# Nanobody substitutions against a DUF2922 domain-containing protein

The target is a DUF2922 domain-containing protein.

Target sequence: MPTTKTLRLTFVTSDNKKASINVPEAAGDLEEVQVRDAMDKIANANVFERKGVDLYTKAQSAQYIERTTTSVFNDSKSM

Starting nanobody, numbered sequentially along the chain: QVQLQESGGGLVQPGGSLRLSCAASGTFWNFLLMGWYRQAPGKERELVASILLAGDKNYAESVEGRFTISRDNVKNTLYLQMNSLKPEDTAMYYCRDFISESWGQGTQVTVSS

Computed backbone of the complex, before any changes:
Amino acid sequence: MPTTKTLRLTFVTSDNKKASINVPEAAGDLEEVQVRDAMDKIANANVFERKGVDLYTKAQSAQYIERTTTSVFNDSKSM
Amino acid sequence: QVQLQESGGGLVQPGGSLRLSCAASGTFWNFLLMGWYRQAPGKERELVASILLAGDKNYAESVEGRFTISRDNVKNTLYLQMNSLKPEDTAMYYCRDFISESWGQGTQVTVSS
């Protein structure tokens, strides 16, 4: 039964909305200072823009997200 | 702590193609945001393209539609496919890891008839 763990980094956009970067299979033991430092560097780089909006201007939050998939049915060998 | 090594540059005619590679070594976390820069003689280094670990991409207006940034997360390798090359694309091309703030040594691309 597969379980995945994603680190979601949430930023404030230049038009004061939210944008997130998902880091799949992130190490589960990252400390706050490491995550904040990385997010600050992304914000300072400011190299992502969509339709005139800078997406990652300021770090807002980071959270680990775990998803568990439980198979109820699987016919991947169907005819 | 992070090592970046570019390759794939060379001399090519206008309209030609090249594929640049950047081999990265270091921890997985350090490659969350990467990009390609270029610097022509007498000009400032400029961002060409950037890519997030998950594959989201951004391009400078001057190369959009002609260049494609991509990455292989198993090999920790960043690519820049350059099509429809123009003399104005002549520059030293640099790989950048934004988290470690590391640069590669550069690979020269020359577009000349």
């Amino acid at each position: 039964m597969p379980t995945t763990k994603t680190l979601r980094l949430t930023f404030v956009t230049s038009d004061n909305k939210k944008a997130s970067i998902n880091v799949p299979e992130a190490a589960g033991d990252l400390e706050e200072v490491q995550v904040r430092d990385a997010m600050d560097k992304i914000a300072n780089a400011n190299v992502f823009e969509r339709k005139g909006v800078d997406l990652y201007t300021k770090a807002q939050s980071a959270q680990y997200i775990e998803r568990t998939t439980t198979s109820v049915f699987n016919d991947s060998k169907s005819m | 702590q992070v090592q970046l090594q570019e390759s794939g540059g060379g001399l090519v005619q206008p309209g030609g193609s090249l594929r640049l590679s950047c081999a990265a070594s270091g921890t997985f976390w350090n490659f969350l945001l990467m990009g390609w820069y270029r610097q022509a003689p007498g000009k400032e280094r400029e961002l060409v393209a950037s890519i997030l670990l998950a594959g989201d991409k951004n391009y400078a207006e001057s190369v959009e539609g002609r260049f494609t940034i991509s990455r292989d997360n198993v090999k920790n390798t960043l690519y820049l496919q350059m099509n429809s090359l123009k003399p104005e694309d002549t520059a030293m091309y640099y790989c950048r890891d934004f988290i470690s703030e590391s640069w590669g040594q550069g690979t020269q691309v020359t577009v000349s008839s």

All structures here are predictions, and every effect on binding is computed from them rather than measured.

## Mutant 1

What do W29L in CDR1 and K57T and N58H in CDR2 do together?

Result: Computed binding hardly moves, so the starting design remains the running best. The smaller L29 keeps target L30 but no longer reaches L7 or A38, and hydrogen bonds to target R50 and V47 disappear. New contacts may compensate, including binder F28 against target Q34 and a hydrogen bond from binder N30 to the target's P24 backbone.

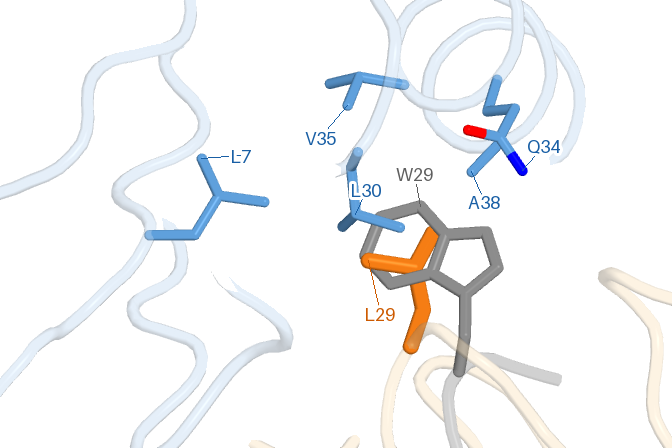
W29L near target L7, L30 and A38, with the old side chain gray, the new one orange and target residues blue. Dashes in these pictures mark polar contacts in a single prediction; the description keeps to bonds found in a majority of the models.

## Mutant 2

How does the nanobody respond to D56I in CDR2?

Result: Computed binding goes down. Isoleucine lies against target F48, as aspartate did, so the greasier side chain finds no new partner. Meanwhile binder S50 and F98 both lose hold of target V47, which suggests a less favorable fit against this target loop.

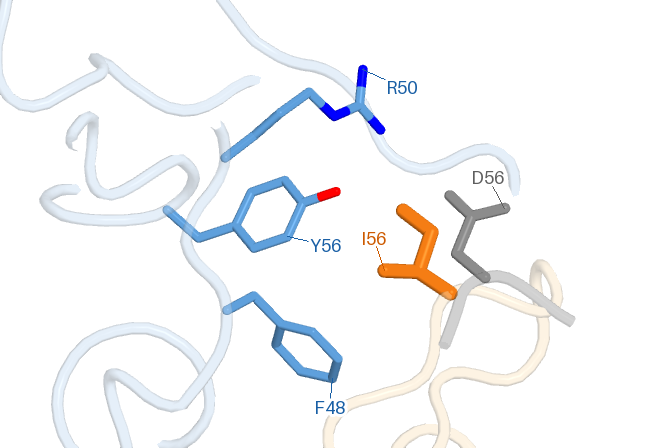
D56I with target F48, R50 and Y56.

## Mutant 3

What happens when L32M in CDR1 joins S50V and D56F in CDR2?

Result: The combination lowers computed binding. M32 extends to target L9 and I21 while keeping V23 and I42, and F56 stays against target F48. However, V50 lacks the hydroxyl that bonded to the target's V47 backbone, and binder F98 leaves V47 too. Broader hydrophobic contact is not enough here, though no single substitution can be blamed.

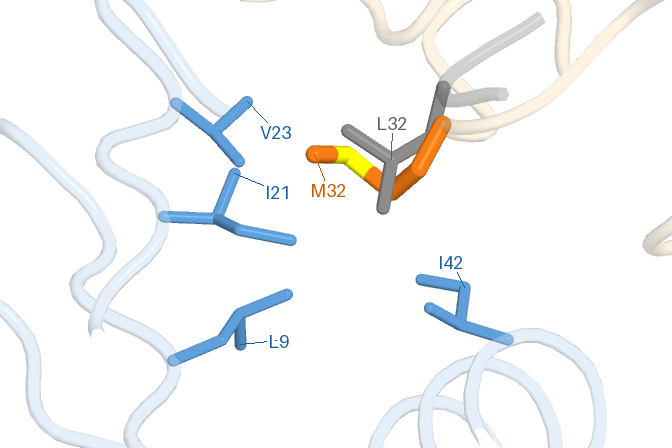
L32M among target L9, I21, V23 and I42.

## Mutant 4

What is the effect of L52Y in CDR2?

Result: Computed binding drops sharply, and the nanobody can no longer be placed reliably on the target. The original leucine nestles among target I21, F48 and Y56. Tyrosine's rigid ring and polar tip may not fit this hydrophobic site, but the uncertain structure cannot confirm a clash.

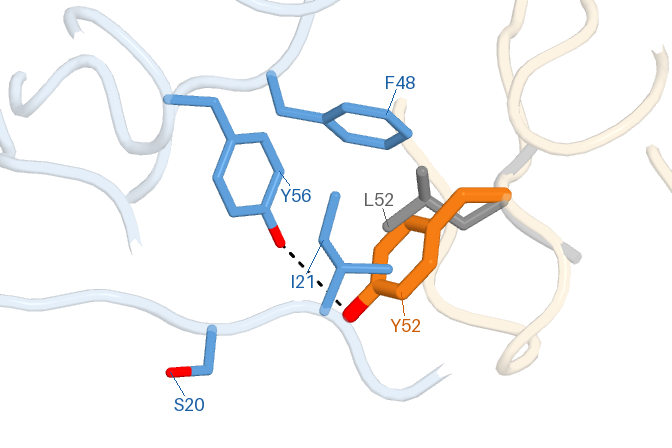
L52Y with target I21, F48 and Y56.

## Mutant 5

How does L32Y in CDR1 fare?

Result: Computed binding falls. Leucine bridges target V23, on a strand, and I42, on a helix, whereas tyrosine makes no consistent contact with the target. The space between them probably suits an aliphatic side chain better than a broad ring.

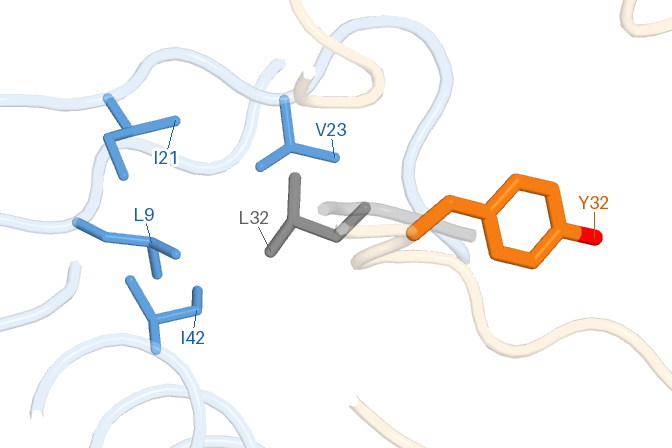
L32Y with target L9, I21, V23 and I42.

## Mutant 6

What follows from K57L in CDR2?

Result: Computed binding goes down. The backbone of binder K57 hydrogen-bonds to target R50, while L57 only grazes F48. Binder S50 also loses its bond to target V47, although binder D56 gains one to target Y56. Since leucine has the same backbone groups as lysine, the cost probably comes indirectly, through a shift in CDR2.

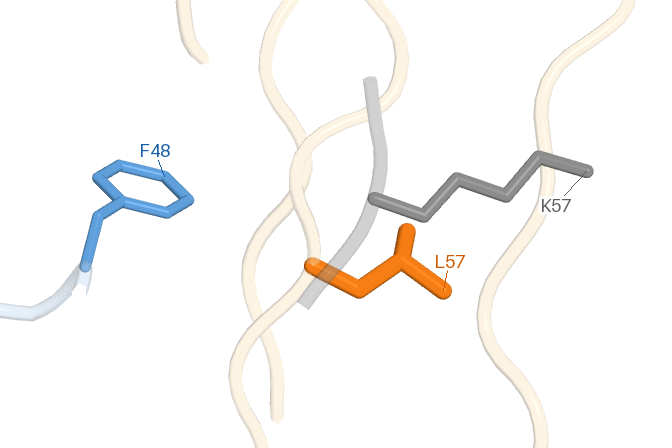
L57, from the K57L substitution, beside target F48.

## Mutant 7

What does L32I do in CDR1?

Result: Computed binding goes up, and this mutant becomes the running best. I32 keeps target V23 but gives up I42, binder L53 now reaches V23 as well, and the backbone of binder I99 loses its hydrogen bond to target K41. Isoleucine branches closer to the backbone than leucine, which may seat the loops better against the target strand. The contacts alone do not clearly account for the gain.

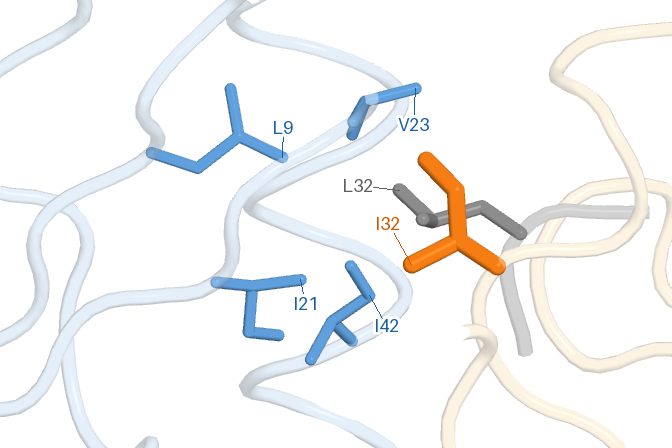
L32I with target L9, I21, V23 and I42.

## Mutant 8

With I32 in place, what does S50P in CDR2 do?

Result: Computed binding is essentially unchanged, and S50 stays. Proline rests against target V47 and F48 just as serine does, but cannot donate a hydrogen bond to the V47 backbone. That bond therefore appears dispensable, at least when a compact ring takes serine's place.

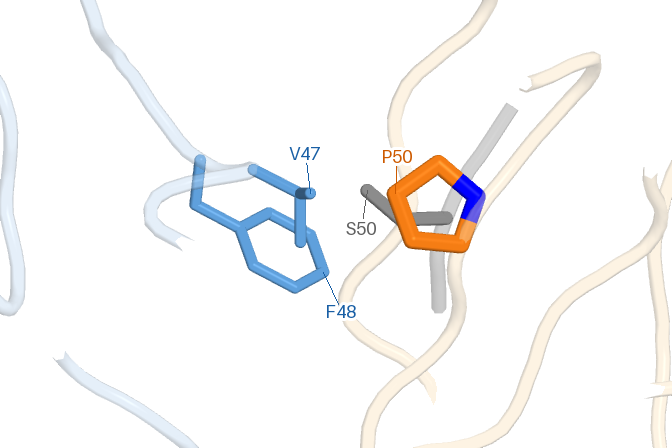
S50P beside target V47 and F48.

## Mutant 9

What comes of combining W29Y and I32L in CDR1 with I51V in CDR2?

Result: A large fall in computed binding follows. W29 covers target L7, L30, V35 and A38, but Y29 holds none of them consistently. Returning to L32 undoes the earlier gain and takes binder L53 off target V23, while binder position 51 only brushes target F48 with either residue. The uncovered hydrophobic patch plausibly adds to the loss, though W29Y is not tested alone.

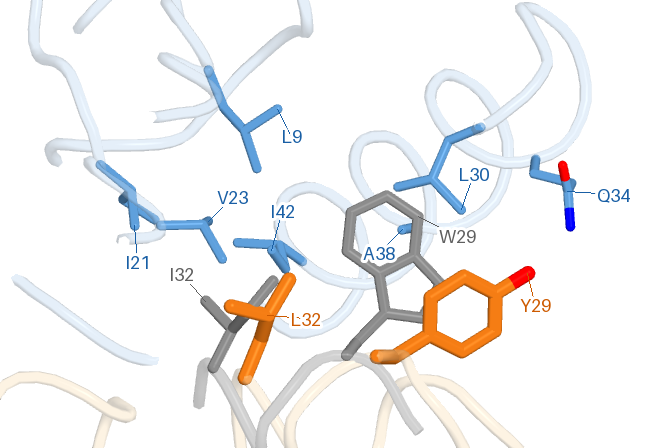
W29Y and I32L with target V23, L30, A38 and I42.

## Mutant 10

How do S50D and I51F in CDR2 behave alongside I99V in CDR3?

Result: Computed binding plunges, and no trustworthy arrangement of the complex emerges. In the running best, S50 meets target V47 and F48, I51 skims F48, and I99 lies on target A38 and I42. Aspartate could bury a charge against the hydrophobic loop and phenylalanine could crowd CDR2, but this mutant cannot separate the causes.

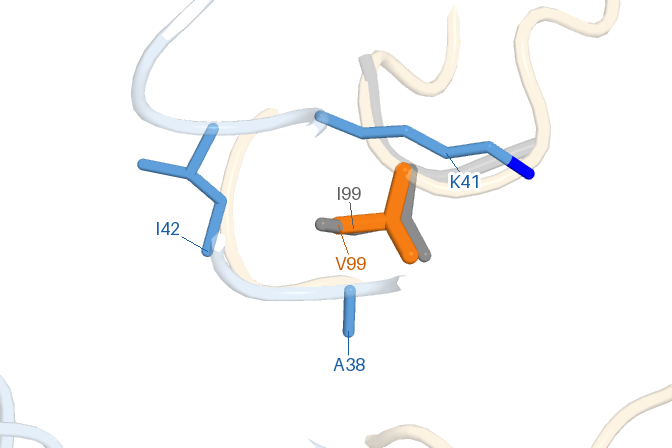
I99V, one of this mutant's substitutions, with target A38, K41 and I42.

## Mutant 11

What does I99V do by itself?

Result: Computed binding rises, so V99 joins I32 in the running best. Though a carbon shorter, valine still contacts target A38 and I42, and binder N30 gains a hydrogen bond to the target's P24 backbone. The smaller side chain may let the nanobody settle more comfortably against the helix. This also points to S50D, I51F or both as the trouble in mutant 10.

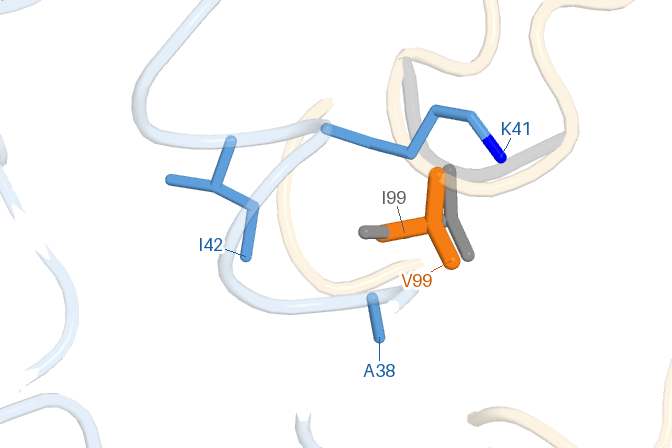
I99V against target A38, K41 and I42.

## Mutant 12

What is the joint effect of L33S in CDR1 and S50T and N58M in CDR2?

Result: Computed binding goes down steeply. L33 contacts target V47, whereas S33 only skirts F48. T50 and M58 remain against the target loop but lack the hydrogen bonds that S50 and N58 make to the backbone of V47 and E49, respectively. Binder D56 also leaves target F48. The loss may reflect this accumulated weakening around one loop.

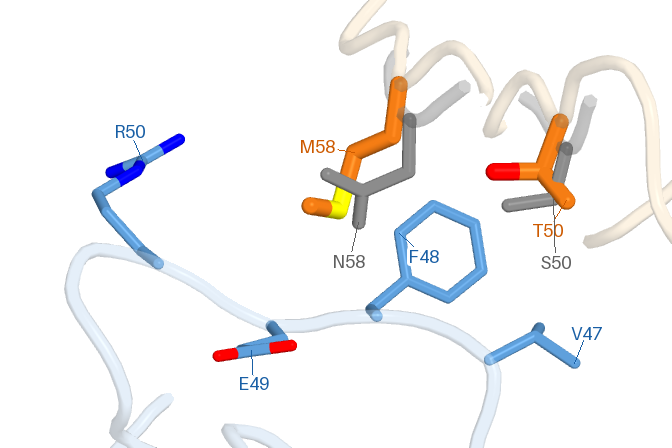
N58M and S50T along target V47, F48, E49 and R50.

## Mutant 13

How does E101Y in CDR3 compare with the running best?

Result: Computed binding declines. Both side chains lie against target K41, and the mutant even adds a hydrogen bond from the backbone of binder V99 to that lysine. The contacts thus do not explain the decline, although glutamate's negative charge may suit the positive lysine better than a neutral ring does.

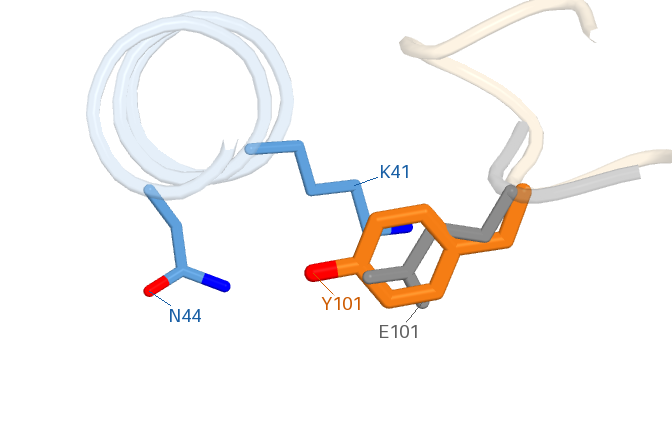
E101Y near target K41 and N44.

## Mutant 14

What happens with K57T alone?

Result: Computed binding holds about level, and K57 is retained. In this design, lysine and threonine each make only glancing contact with target F48. Lysine's charge seems unnecessary, although the earlier K57L shows that not every replacement is harmless.

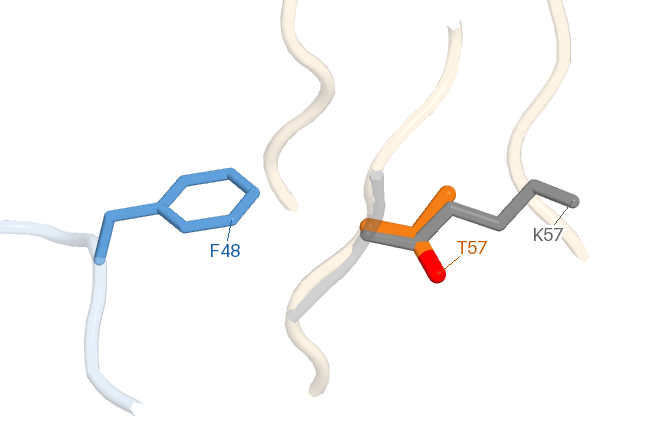
K57T beside target F48.

## Mutant 15

Where do L33I in CDR1 and K57R and N58I in CDR2 take the design?

Result: Computed binding is far lower. I33 trades target V47 for I42 and F48, and R57 stays peripheral. I58 keeps target F48 but cannot bond to the E49 backbone, while binder S50 loses its bond to V47 and binder D56 slips off F48. As in mutant 12, both hydrogen bonds to the loop vanish together, a likely contributor that is not isolated here.

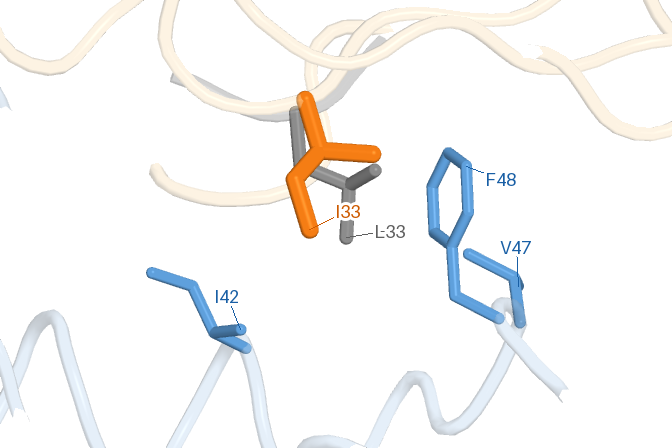
L33I with target I42, V47 and F48.

## Mutant 16

What does L52D do in CDR2?

Result: Computed binding drops heavily. Aspartate keeps target F48 and hydrogen-bonds to target Y56, but loses leucine's hydrophobic contact with I21 and Y56. The new bond probably cannot repay the cost of putting a charge in a greasy site. Together with L52Y, this suggests that the site selects for both moderate size and nonpolar character.

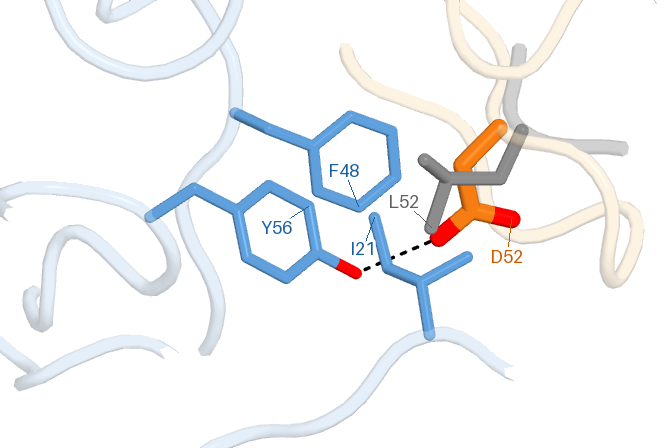
L52D among target I21, F48 and Y56.

## Mutant 17

What happens when N30S and L33A in CDR1 accompany L53V in CDR2?

Result: Computed binding goes up, and all three substitutions enter the running best. S30 gives up the hydrogen bond to target P24 and only brushes V23, A33 contacts target F48 in place of V47, and V53 keeps P24 but not V23. Binder I32 and D56 also lose target I21 and F48, respectively. Smaller side chains may relieve crowding, but the contacts show no clear source for the gain, and no substitution can be credited individually.

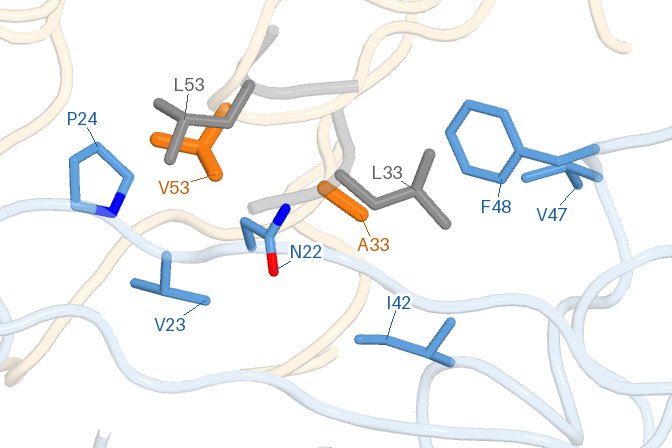
L53V and L33A with target V23, P24, V47 and F48.

## Mutant 18

How does K57T behave in this new background?

Result: There is little change in computed binding, and the running best keeps K57. Neither lysine nor threonine maintains contact with the target, which fits the neutral outcome of mutant 14.

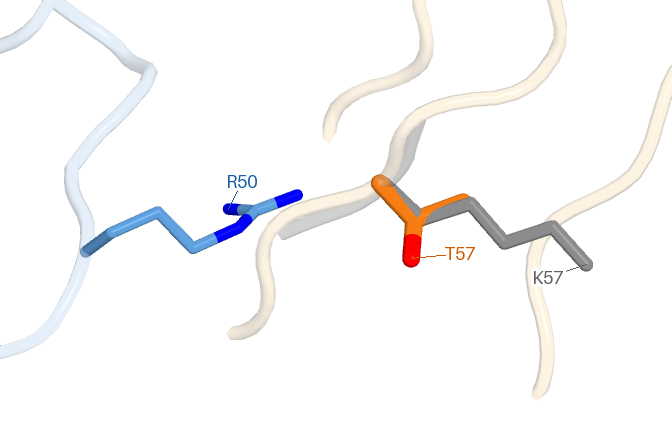
K57T with target R50.

## The final design

The best design overall is mutant 17, which carries N30S, L32I, L33A, L53V and I99V. Its computed binding is far above that of the starting nanobody, and its interface is predicted with confidence.

Final sequence: QVQLQESGGGLVQPGGSLRLSCAASGTFWSFIAMGWYRQAPGKERELVASILVAGDKNYAESVEGRFTISRDNVKNTLYLQMNSLKPEDTAMYYCRDFVSESWGQGTQVTVSS

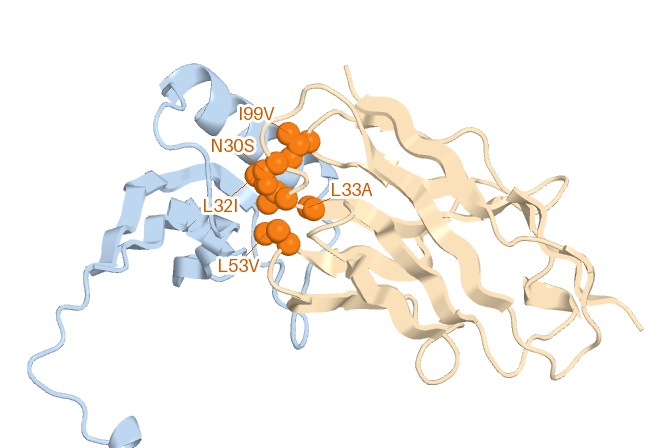
The whole final complex, with the target pale blue, the binder pale orange and side chains that differ from the start as orange spheres.

## What this target wants from a binder

The predictions favor a mostly hydrophobic surface of closely fitting side chains. Binder L52 is the clearest requirement: a medium, nonpolar residue among target I21, F48 and Y56. Isoleucine is preferred at binder position 32, against target V23 and I42, and valine at 99, against A38 and I42. W29 covers target L7, L30 and A38, though leucine is tolerated there in one combination. Near target K41, glutamate is favored over tyrosine at binder position 101.

The target loop from V47 to E49 is held by binder A33, S50, N58, F98 and framework L47. S50 and N58 supply hydrogen bonds to its backbone, although proline can stand in at 50. The smaller S30, A33 and V53 are favored as a set, and position 57 accepts lysine or threonine.

The predictions argue against tyrosine at binder positions 32 and 52, aspartate at 52, isoleucine at 56 and leucine at 57. They also disfavor combinations that remove both hydrogen bonds to the target loop. Every improvement in computed binding comes from reshaping or shortening side chains, and none from adding bulk.